Scientist: The target is 6-carboxytetrahydropterin synthase from Pedomonas, possibly just one domain. The site spans two helical stretches and nearby loops, and the binder is an antibody Fv, numbered sequentially along each chain.

Target: MPYEITKSFLFDAAHQLASNVTPGHIYAGVHGHSFEAELAFAGEPDPETGWVKDLGEIDRILNAIRDQLDHKYLNEVPGLEKPTLENICAWIWNRVQPDLPELVRVTVRRGSFREACTYTGPIA

Starting design: VH: EVQLVESGGGLVQPGGSLRLSCAASGFTISDDSIHWVRQAPGKGLEWVASINPDLNLMYYADSVKGRFTISADTSKNTAYLQMNSLRAEDTAVYYCARELREPGSKRLYWGQGTLVTVSS VL: DIQMTQSPSSLSASVGDRVTITCRASQSINNYLAWYQQKPGKAPKLLIYSASSLESGVPSRFSGSRSGTDFTLTISSLQPEDFATYYCQQFYSKPLTFGQGTKVEIK

Folding the sequences together gives this model.
């Protein structure tokens, strides 16, 4: 497809990945992060609107996704019991792609965008 | 066995209201999307509304925006269509339909339908 | 909105005939197209999804194909139970839209 439209949203969330610390260790606990999710949609511009996809519809769906993640403890979000970057990418993909089939990738970034995972859909 | 059973249809005067129900069994409605599709007597199929209960996203055909409201009660595994300000052109069999939310695999599985007649 | 132009609107055929019904989408819909069969007084029944995938329990005489924005439902050898109205439906974007239907009648 010759064009891609990208949309991003930010969310702040807490998570706990498996760690083994001694009982009573003061550093055991839940950690918060700022995340950016970027979604890319591919296609041809509509002759009448000039858009690949209606950005308002994309925003509506992405706001619903963000609302399920933002200010949440990700480990308690259904399907994110192990909230790695990889699993967050897949979780977002699985909830967006059915309604927006133009979706071609999801990128989730953490820590000033120095850590990222990109998912392009199920392996064939 | 997967089933969708519609209810709540009947005869109503123009300007009146009805609420249709779509009781689902054999699957959890929050995993999929639920659609209402109607068919006027002797006519083709017209999509009316849909709900994604997981994301709480609702969509409406232009012909019903502002008059119809789709909703779901996941604790009862039931979707609803509240129809207000009914008009004669809303007379149709109303089908509830399940959309599987599998990527690349979209399709509808239909209930039996319930008749709504809007007549003075 | 994506318009689905279905043809023919009706046809007459004999048992054993090969029947072809076509739908044209007004824009690219990828393979997001389904075919339904509807008998009088009954709900539509899924036959084909994703343009060419046969639904479980549907006889193999039914097949679907795609060429660009043109989609075809084929019944290789018409049976008495196949006399019905057939609809195509695009599943690419909302509003979901249907072809106007094709009534297949006994000759």
């Amino acid at each position: 497809m010759p064009y891609e439209i990208t949309k991003s949203f930010l969310f702040d969330a807490a998570h706990q990945l498996a760690s083994n610390v001694t009982p009573g260790h003061i550093y055991a606990g839940v950690h918060g992060h700022s995340f950016e999710a970027e979604l890319a949609f591919a296609g041809e511009p509509d002759p009448e609107t000039g858009w690949v996809k209606d950005l308002g519809e994309i925003d509506r769906i992405l706001n619903a996704i963000r609302d399920q993640l933002d200010h949440k403890y990700l480990n308690e979000v259904p399907g994110l019991e192990k909230p790695t970057l990889e699993n967050i990418c897949a979780w977002i993909w699985n909830r967006v792609q059915p309604d927006l089939p133009e979706l071609v990738r999801v990128t989730v970034r953490r820590g000033s965008f120095r850590e990222a995972c990109t998912y392009t859909g199920p392996i064939a | 066995e997967v089933q969708l059973v519609e209810s709540g249809g009947g005869l109503v005067q123009p300007g009146g209201s009805l609420r249709l129900s779509c009781a689902a069994s054999g699957f959890t409605i929050s995993d999929d999307s639920i659609h209402w599709v109607r068919q006027a007597p002797g006519k083709g199929l017209e999509w009316v509304a849909s709900i994604n209960p997981d994301l709480n996203l609702m969509y409406y055909a232009d012909s019903v925006k502002g008059r119809f409201t789709i909703s779901a009660d996941t604790s009862k595994n039931t979707a609803y269509l509240q129809m207000n300000s009914l008009r004669a052109e809303d007379t149709a069999v109303y089908y509830c339909a399940r959309e599987l939310r599998e990527p690349g695999s979209k399709r509808l599985y239909w209930g039996q339908g319930t008749l709504v007649t809007v007549s003075s | 909105d994506i318009q689905m132009t279905q043809s023919p609107s009706s046809l007459s055929a004999s048992v054993g005939d090969r029947v072809t019904i076509t739908c044209r989408a007004s824009q690219s819909i990828n393979n997001y197209l389904a075919w339904y069969q509807q008998k009088p007084g009954k709900a539509p029944k899924l036959l084909i999804y994703s343009a060419s995938s046969l639904e479980s329990g549907v006889p193999s005489r039914f097949s679907g194909s795609r060429s660009g924005t043109d989609f075809t439902l084929t019944i290789s050898s018409l049976q008495p139970e196949d006399f019905a109205t057939y609809y195509c439906q695009q599943f690419y974007s909302k509003p979901l839209t249907f072809g106007q239907g094709t009534k297949v009648e006994i000759k």

Colleague: All the structures and binding outcomes here are computer predictions, not measurements.

Scientist: Each mutant builds on the incumbent, the best design so far. Is VH aspartate 54 to glycine, with VL serine 93 to aspartate, likely to hurt binding?

Colleague: No, predicted binding stays about the same, so the start remains the incumbent. VH position 54, in CDR-H2, loses its salt bridge to target Arg95, while VL Asp93 gains one to target Lys53. The two may cancel.

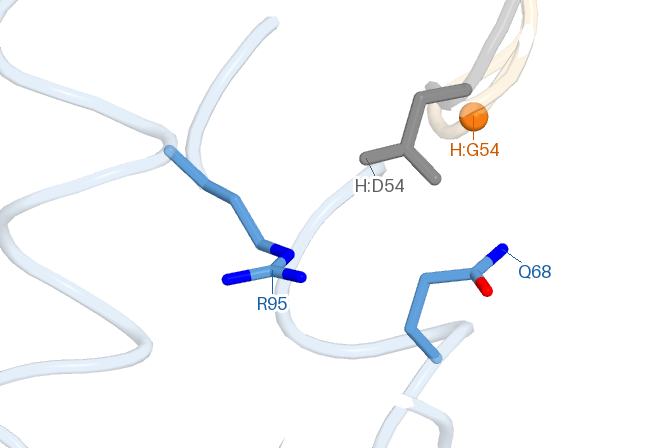
VH aspartate 54 to glycine near target Gln68 and Arg95, with the old side chain gray, the new orange and target residues blue. The close-ups each come from a single predicted structure, whose polar contacts are dashed; the text follows the consensus of the predictions, so the two can differ.

Scientist: Does VH leucine 57 to phenylalanine, with VH arginine 101 to valine, gain or lose affinity?

Colleague: It loses a great deal of predicted affinity, and no reliable pose emerges. VH Leu57 rests against target Arg60, Ile61 and Ala64, where a ring may not fit. Valine also cannot replace VH Arg101's salt bridge to target Asp99. Either change could be responsible.

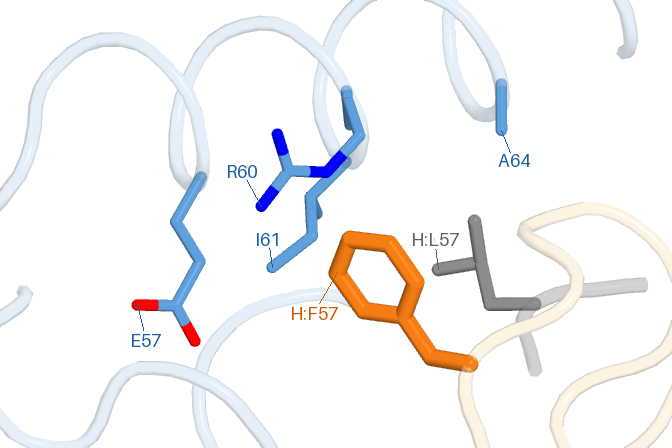
VH leucine 57 to phenylalanine near target Arg60, Ile61 and Ala64.

Scientist: Is VH asparagine 52 to proline, with VL tyrosine 92 to histidine, favourable or unfavourable?

Colleague: Strongly unfavourable in the prediction, with placement uncertain. In the incumbent, VH Asn52 hydrogen-bonds to target Asp99, and VL Tyr92 lies against target Pro101 and Glu102. Proline cannot donate that bond and may distort CDR-H2, while histidine offers a smaller ring.

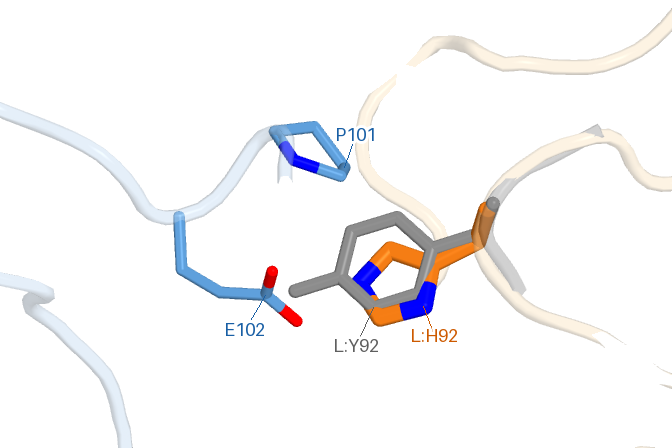
VL tyrosine 92 to histidine, laid onto the earlier pose, beside target Pro101 and Glu102.

Scientist: Would VH aspartate 54 to serine, with VH tyrosine 59 to proline, hurt?

Colleague: Yes, it likely hurts, and the pose is unresolved. Serine lacks the charge to pair with target Arg95, and proline removes the tyrosine's hydrogen bond and packing with target Glu57.

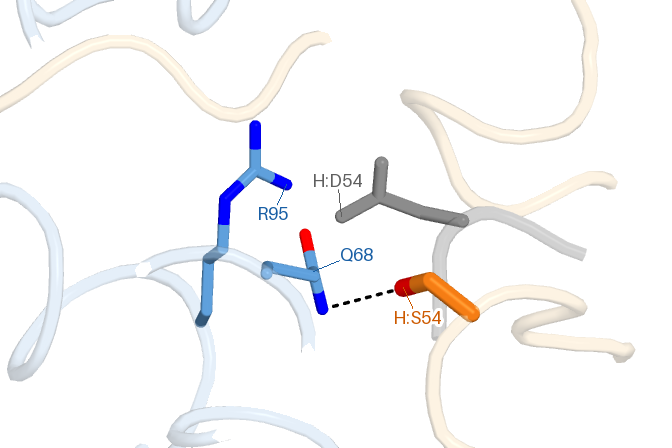
VH aspartate 54 to serine near target Gln68 and Arg95.

Scientist: What happens to affinity with VH aspartate 54 to glutamate and VL lysine 94 to arginine?

Colleague: It gains predicted affinity, and this becomes the incumbent. VH Glu54 keeps the salt bridge to target Arg95 and now packs against it too. VL Arg94, in CDR-L3, bridges both target Glu57 and Asp99, where lysine reached only Asp99. Longer reach with the same charge plausibly helps, although VH Asn52 loses its hydrogen bond.

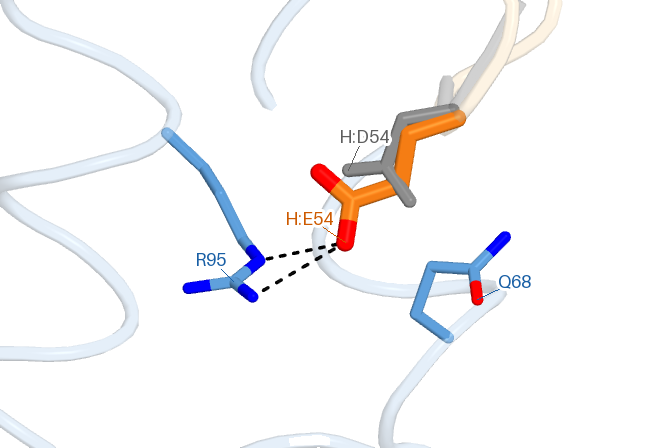
VH aspartate 54 to glutamate near target Gln68 and Arg95.

Scientist: Is VH asparagine 52 to tyrosine, with VH glutamate 54 to leucine, favourable?

Colleague: It is predicted to be very unfavourable, with no dependable pose. Leucine cannot form the salt bridge to target Arg95. VH Asn52 only grazes target Asp99, but a bulky tyrosine there might crowd the loop.

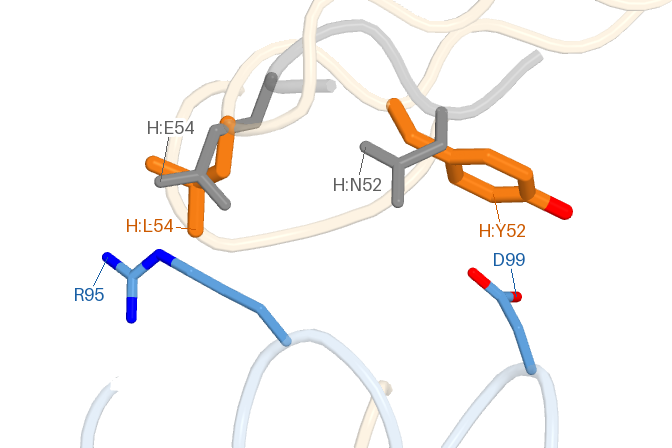
VH asparagine 52 to tyrosine and glutamate 54 to leucine near target Arg95 and Asp99.

Scientist: Is VH arginine 101 to glutamate, with VL serine 93 to asparagine, likely to hurt?

Colleague: Yes, probably badly, and the complex is poorly defined. VH Arg101, in CDR-H3, now packs against target Pro98, and reversing its charge could repel neighbouring target Asp99. VL Ser93 only brushes target Lys53, though its change cannot be excluded as a cause.

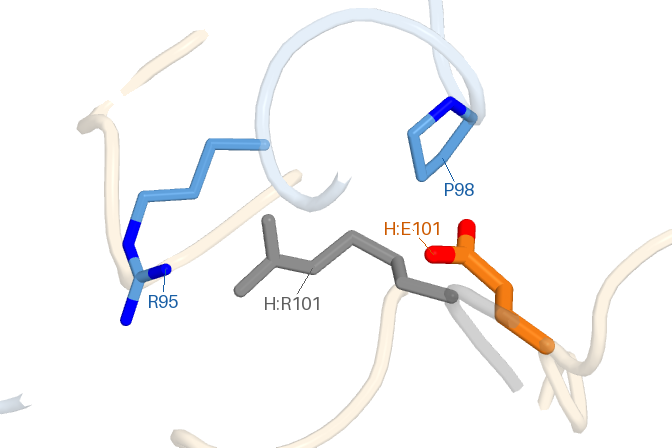
VH arginine 101 to glutamate near target Arg95 and Pro98.

Scientist: Does VH glutamate 54 to threonine, with VH proline 103 to arginine, gain or lose?

Colleague: It loses predicted affinity. VH Thr54 makes a backbone hydrogen bond to target Gln68 but gives up the Arg95 salt bridge. VH Pro103 sits against target Trp93 and Gln97, whereas arginine finds no lasting partner. VH Asn52 regains its bond to target Asp99, apparently too little compensation.

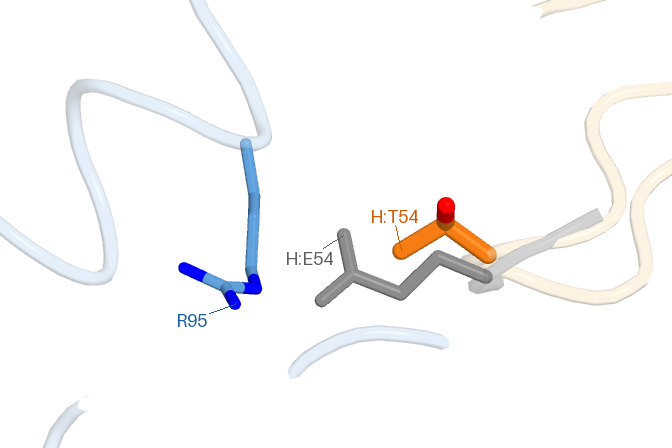
VH glutamate 54 to threonine near target Arg95.

Scientist: Favourable or unfavourable: VH leucine 55 to asparagine, with VL serine 93 to asparagine?

Colleague: Heavily unfavourable as modelled, without a trustworthy pose. VH Leu55 covers target Ala64, Ile65 and Gln68, a largely nonpolar patch that probably suits an amide poorly. However, VL Asn93 now features in two poor mutants and may share the blame.

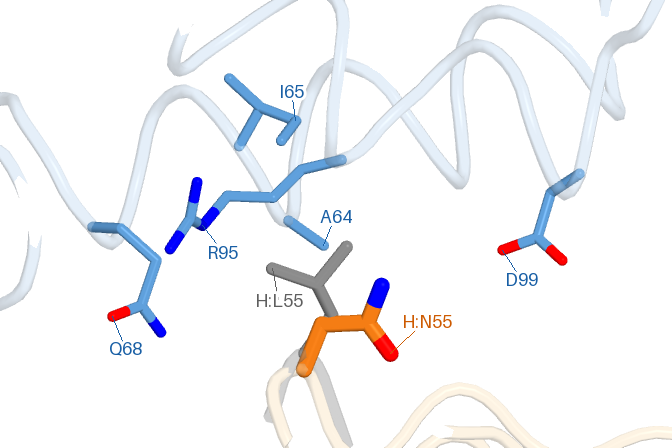
VH leucine 55 to asparagine, laid onto the earlier pose, near target Ala64, Ile65 and Gln68.

Scientist: Would VH proline 103 to histidine, with VL tyrosine 92 to aspartate, hurt?

Colleague: No, the predicted interaction is about the same, and the incumbent stays. VH His103 only skims target Gln97, and VL Asp92 trades packing on target Pro101 for a like charge beside Glu102. Both look costly, but VH Lys106 now reaches target Pro101 and the Asp99 backbone, and VH Asn52 bonds to Asp99, which may compensate.

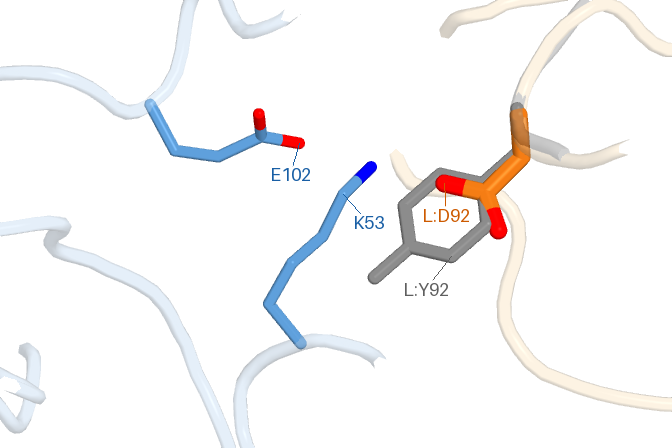
VL tyrosine 92 to aspartate near target Lys53 and Glu102, with the old binder laid onto the new pose.

Scientist: Does VH leucine 57 to tyrosine, with VL glutamine 27 to methionine, gain or lose affinity?

Colleague: The predicted loss is large, and the pose is uncertain. VL Gln27 has no stable target contact, so suspicion falls on VH position 57. Both aromatics tried there accompany steep losses, suggesting limited room against target Arg60, Ile61 and Ala64.

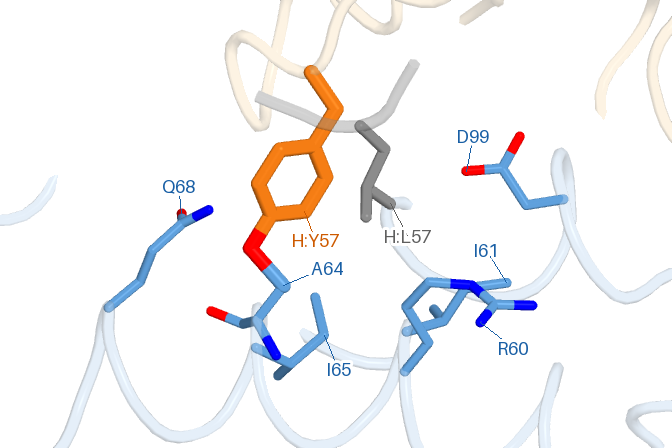
VH leucine 57 to tyrosine near target Arg60, Ile61 and Ala64.

Scientist: Is VH glutamate 54 to serine, with VL arginine 94 to histidine, favourable?

Colleague: Unfavourable, by prediction, and the binder shifts. VH Ser54 bonds to target Gln68 through the backbone, and VL His94 hydrogen-bonds to target Glu57. These neutral contacts seem poor substitutes for the salt bridges to target Arg95, Glu57 and Asp99.

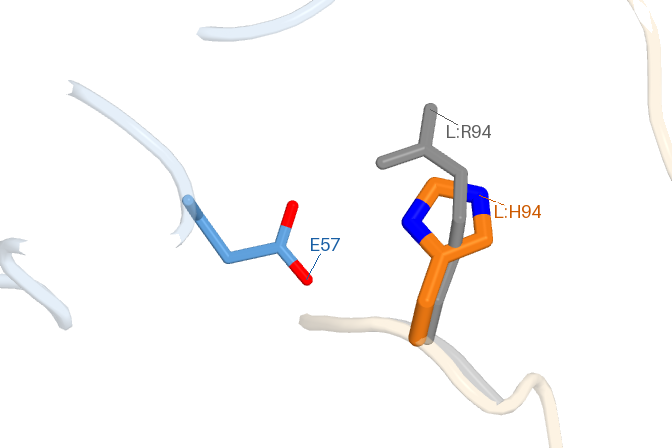
VL arginine 94 to histidine near target Glu57, with the old binder laid onto the new pose.

Scientist: Is VH serine 30 to isoleucine, with VH leucine 100 to proline, likely to hurt?

Colleague: No, it should actually help predicted binding, and it becomes the incumbent. Neither position, in CDR-H1 and CDR-H3, holds a target contact before or after, so direct contacts don't explain it. Proline may reshape CDR-H3. Elsewhere, VH Tyr59 switches its hydrogen bond from target Glu57 to Asp99, VL Arg94 bonds to that aspartate's backbone, and VH Glu99 no longer crowds it with a like charge.

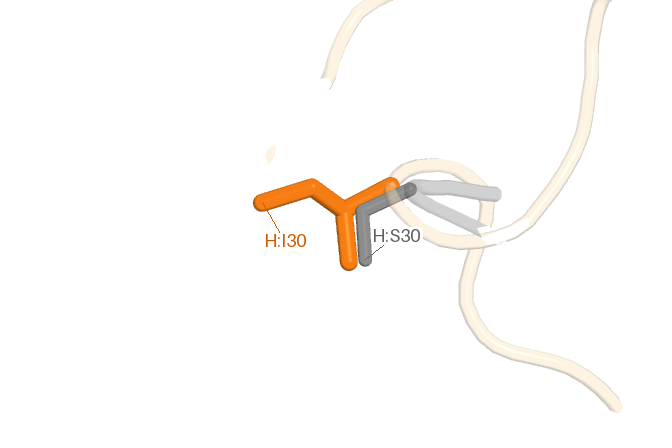
VH serine 30 to isoleucine, with no target residue close enough to draw.

Scientist: Does VH leucine 55 to tryptophan, with VH tyrosine 59 to aspartate, gain or lose?

Colleague: Predicted affinity falls sharply, with no convincing pose. Tryptophan may be too large for leucine's place against target Ala64 and Ile65. Aspartate would replace the tyrosine's hydrogen bond and packing at target Asp99 with a repelling charge.

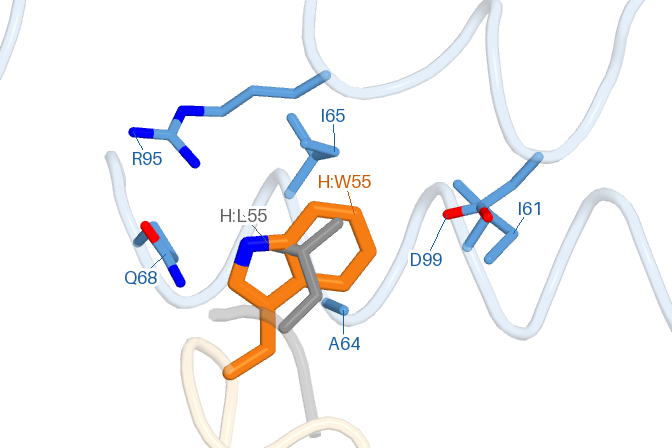
VH leucine 55 to tryptophan near target Ala64, Ile65 and Gln68.

Scientist: Is VH lysine 106 to glutamine, with VL tyrosine 92 to phenylalanine, favourable or unfavourable?

Colleague: Favourable in the prediction, making it the incumbent. VH Lys106 hydrogen-bonded only to the backbone of target Pro98. Glutamine, which both donates and accepts, keeps that bond, adds bonds to target Gln97's backbone and side chain, and packs against Pro98. VL Phe92 preserves the packing on target Pro101 and Glu102. The contacts point to glutamine, though neither change is isolated, and VH Glu99 again nears target Asp99.

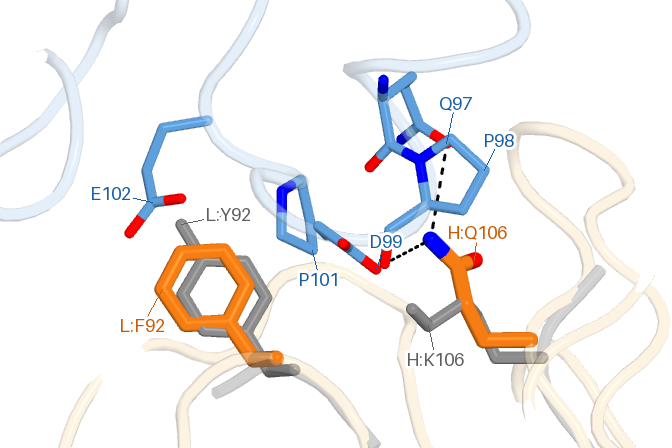
VH lysine 106 to glutamine and VL tyrosine 92 to phenylalanine near target Gln97, Pro98, Pro101 and Glu102.

Scientist: Which design is best overall?

Colleague: That one, with far better predicted binding than the start and a confidently modelled interface. It carries VH Ile30, Glu54, Pro100 and Gln106, with VL Phe92 and Arg94.

Final design: VH: EVQLVESGGGLVQPGGSLRLSCAASGFTIIDDSIHWVRQAPGKGLEWVASINPELNLMYYADSVKGRFTISADTSKNTAYLQMNSLRAEDTAVYYCAREPREPGSQRLYWGQGTLVTVSS VL: DIQMTQSPSSLSASVGDRVTITCRASQSINNYLAWYQQKPGKAPKLLIYSASSLESGVPSRFSGSRSGTDFTLTISSLQPEDFATYYCQQFFSRPLTFGQGTKVEIK

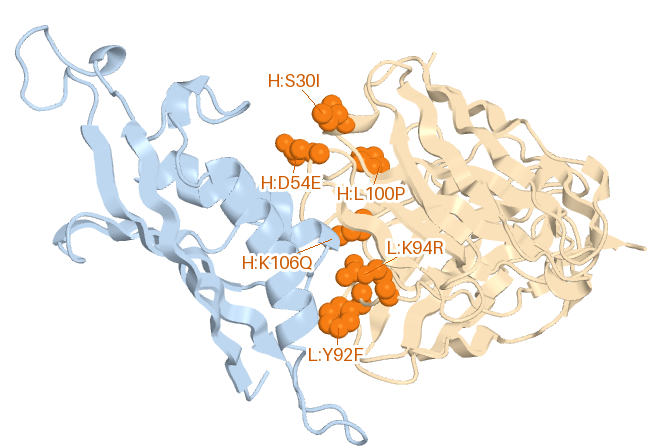
The final complex, with the target pale blue, the binder pale orange and side chains differing from the start as orange spheres.

Scientist: So what does this target want from a binder?

Colleague: The predictions favour leucine-sized nonpolar side chains at VH 55 and 57 against the helix from target Arg60 to Gln68. They favour long charged partners: VH Glu54 for target Arg95, and VL Arg94 for Glu57. Around target Gln97 to Asp99, they favour hydrogen bonds from VH Gln106 and Tyr59, with packing from VH Arg101 and Pro103. A ring at VL 92 suits target Pro101 but seems dispensable.

They argue against aromatics at VH 55 or 57, a polar residue at VH 55, proline or bulk at VH 52, acids at VH 59 or 101, and losing salt bridges without replacement. Since every mutant pairs two changes, each single-position preference remains an inference.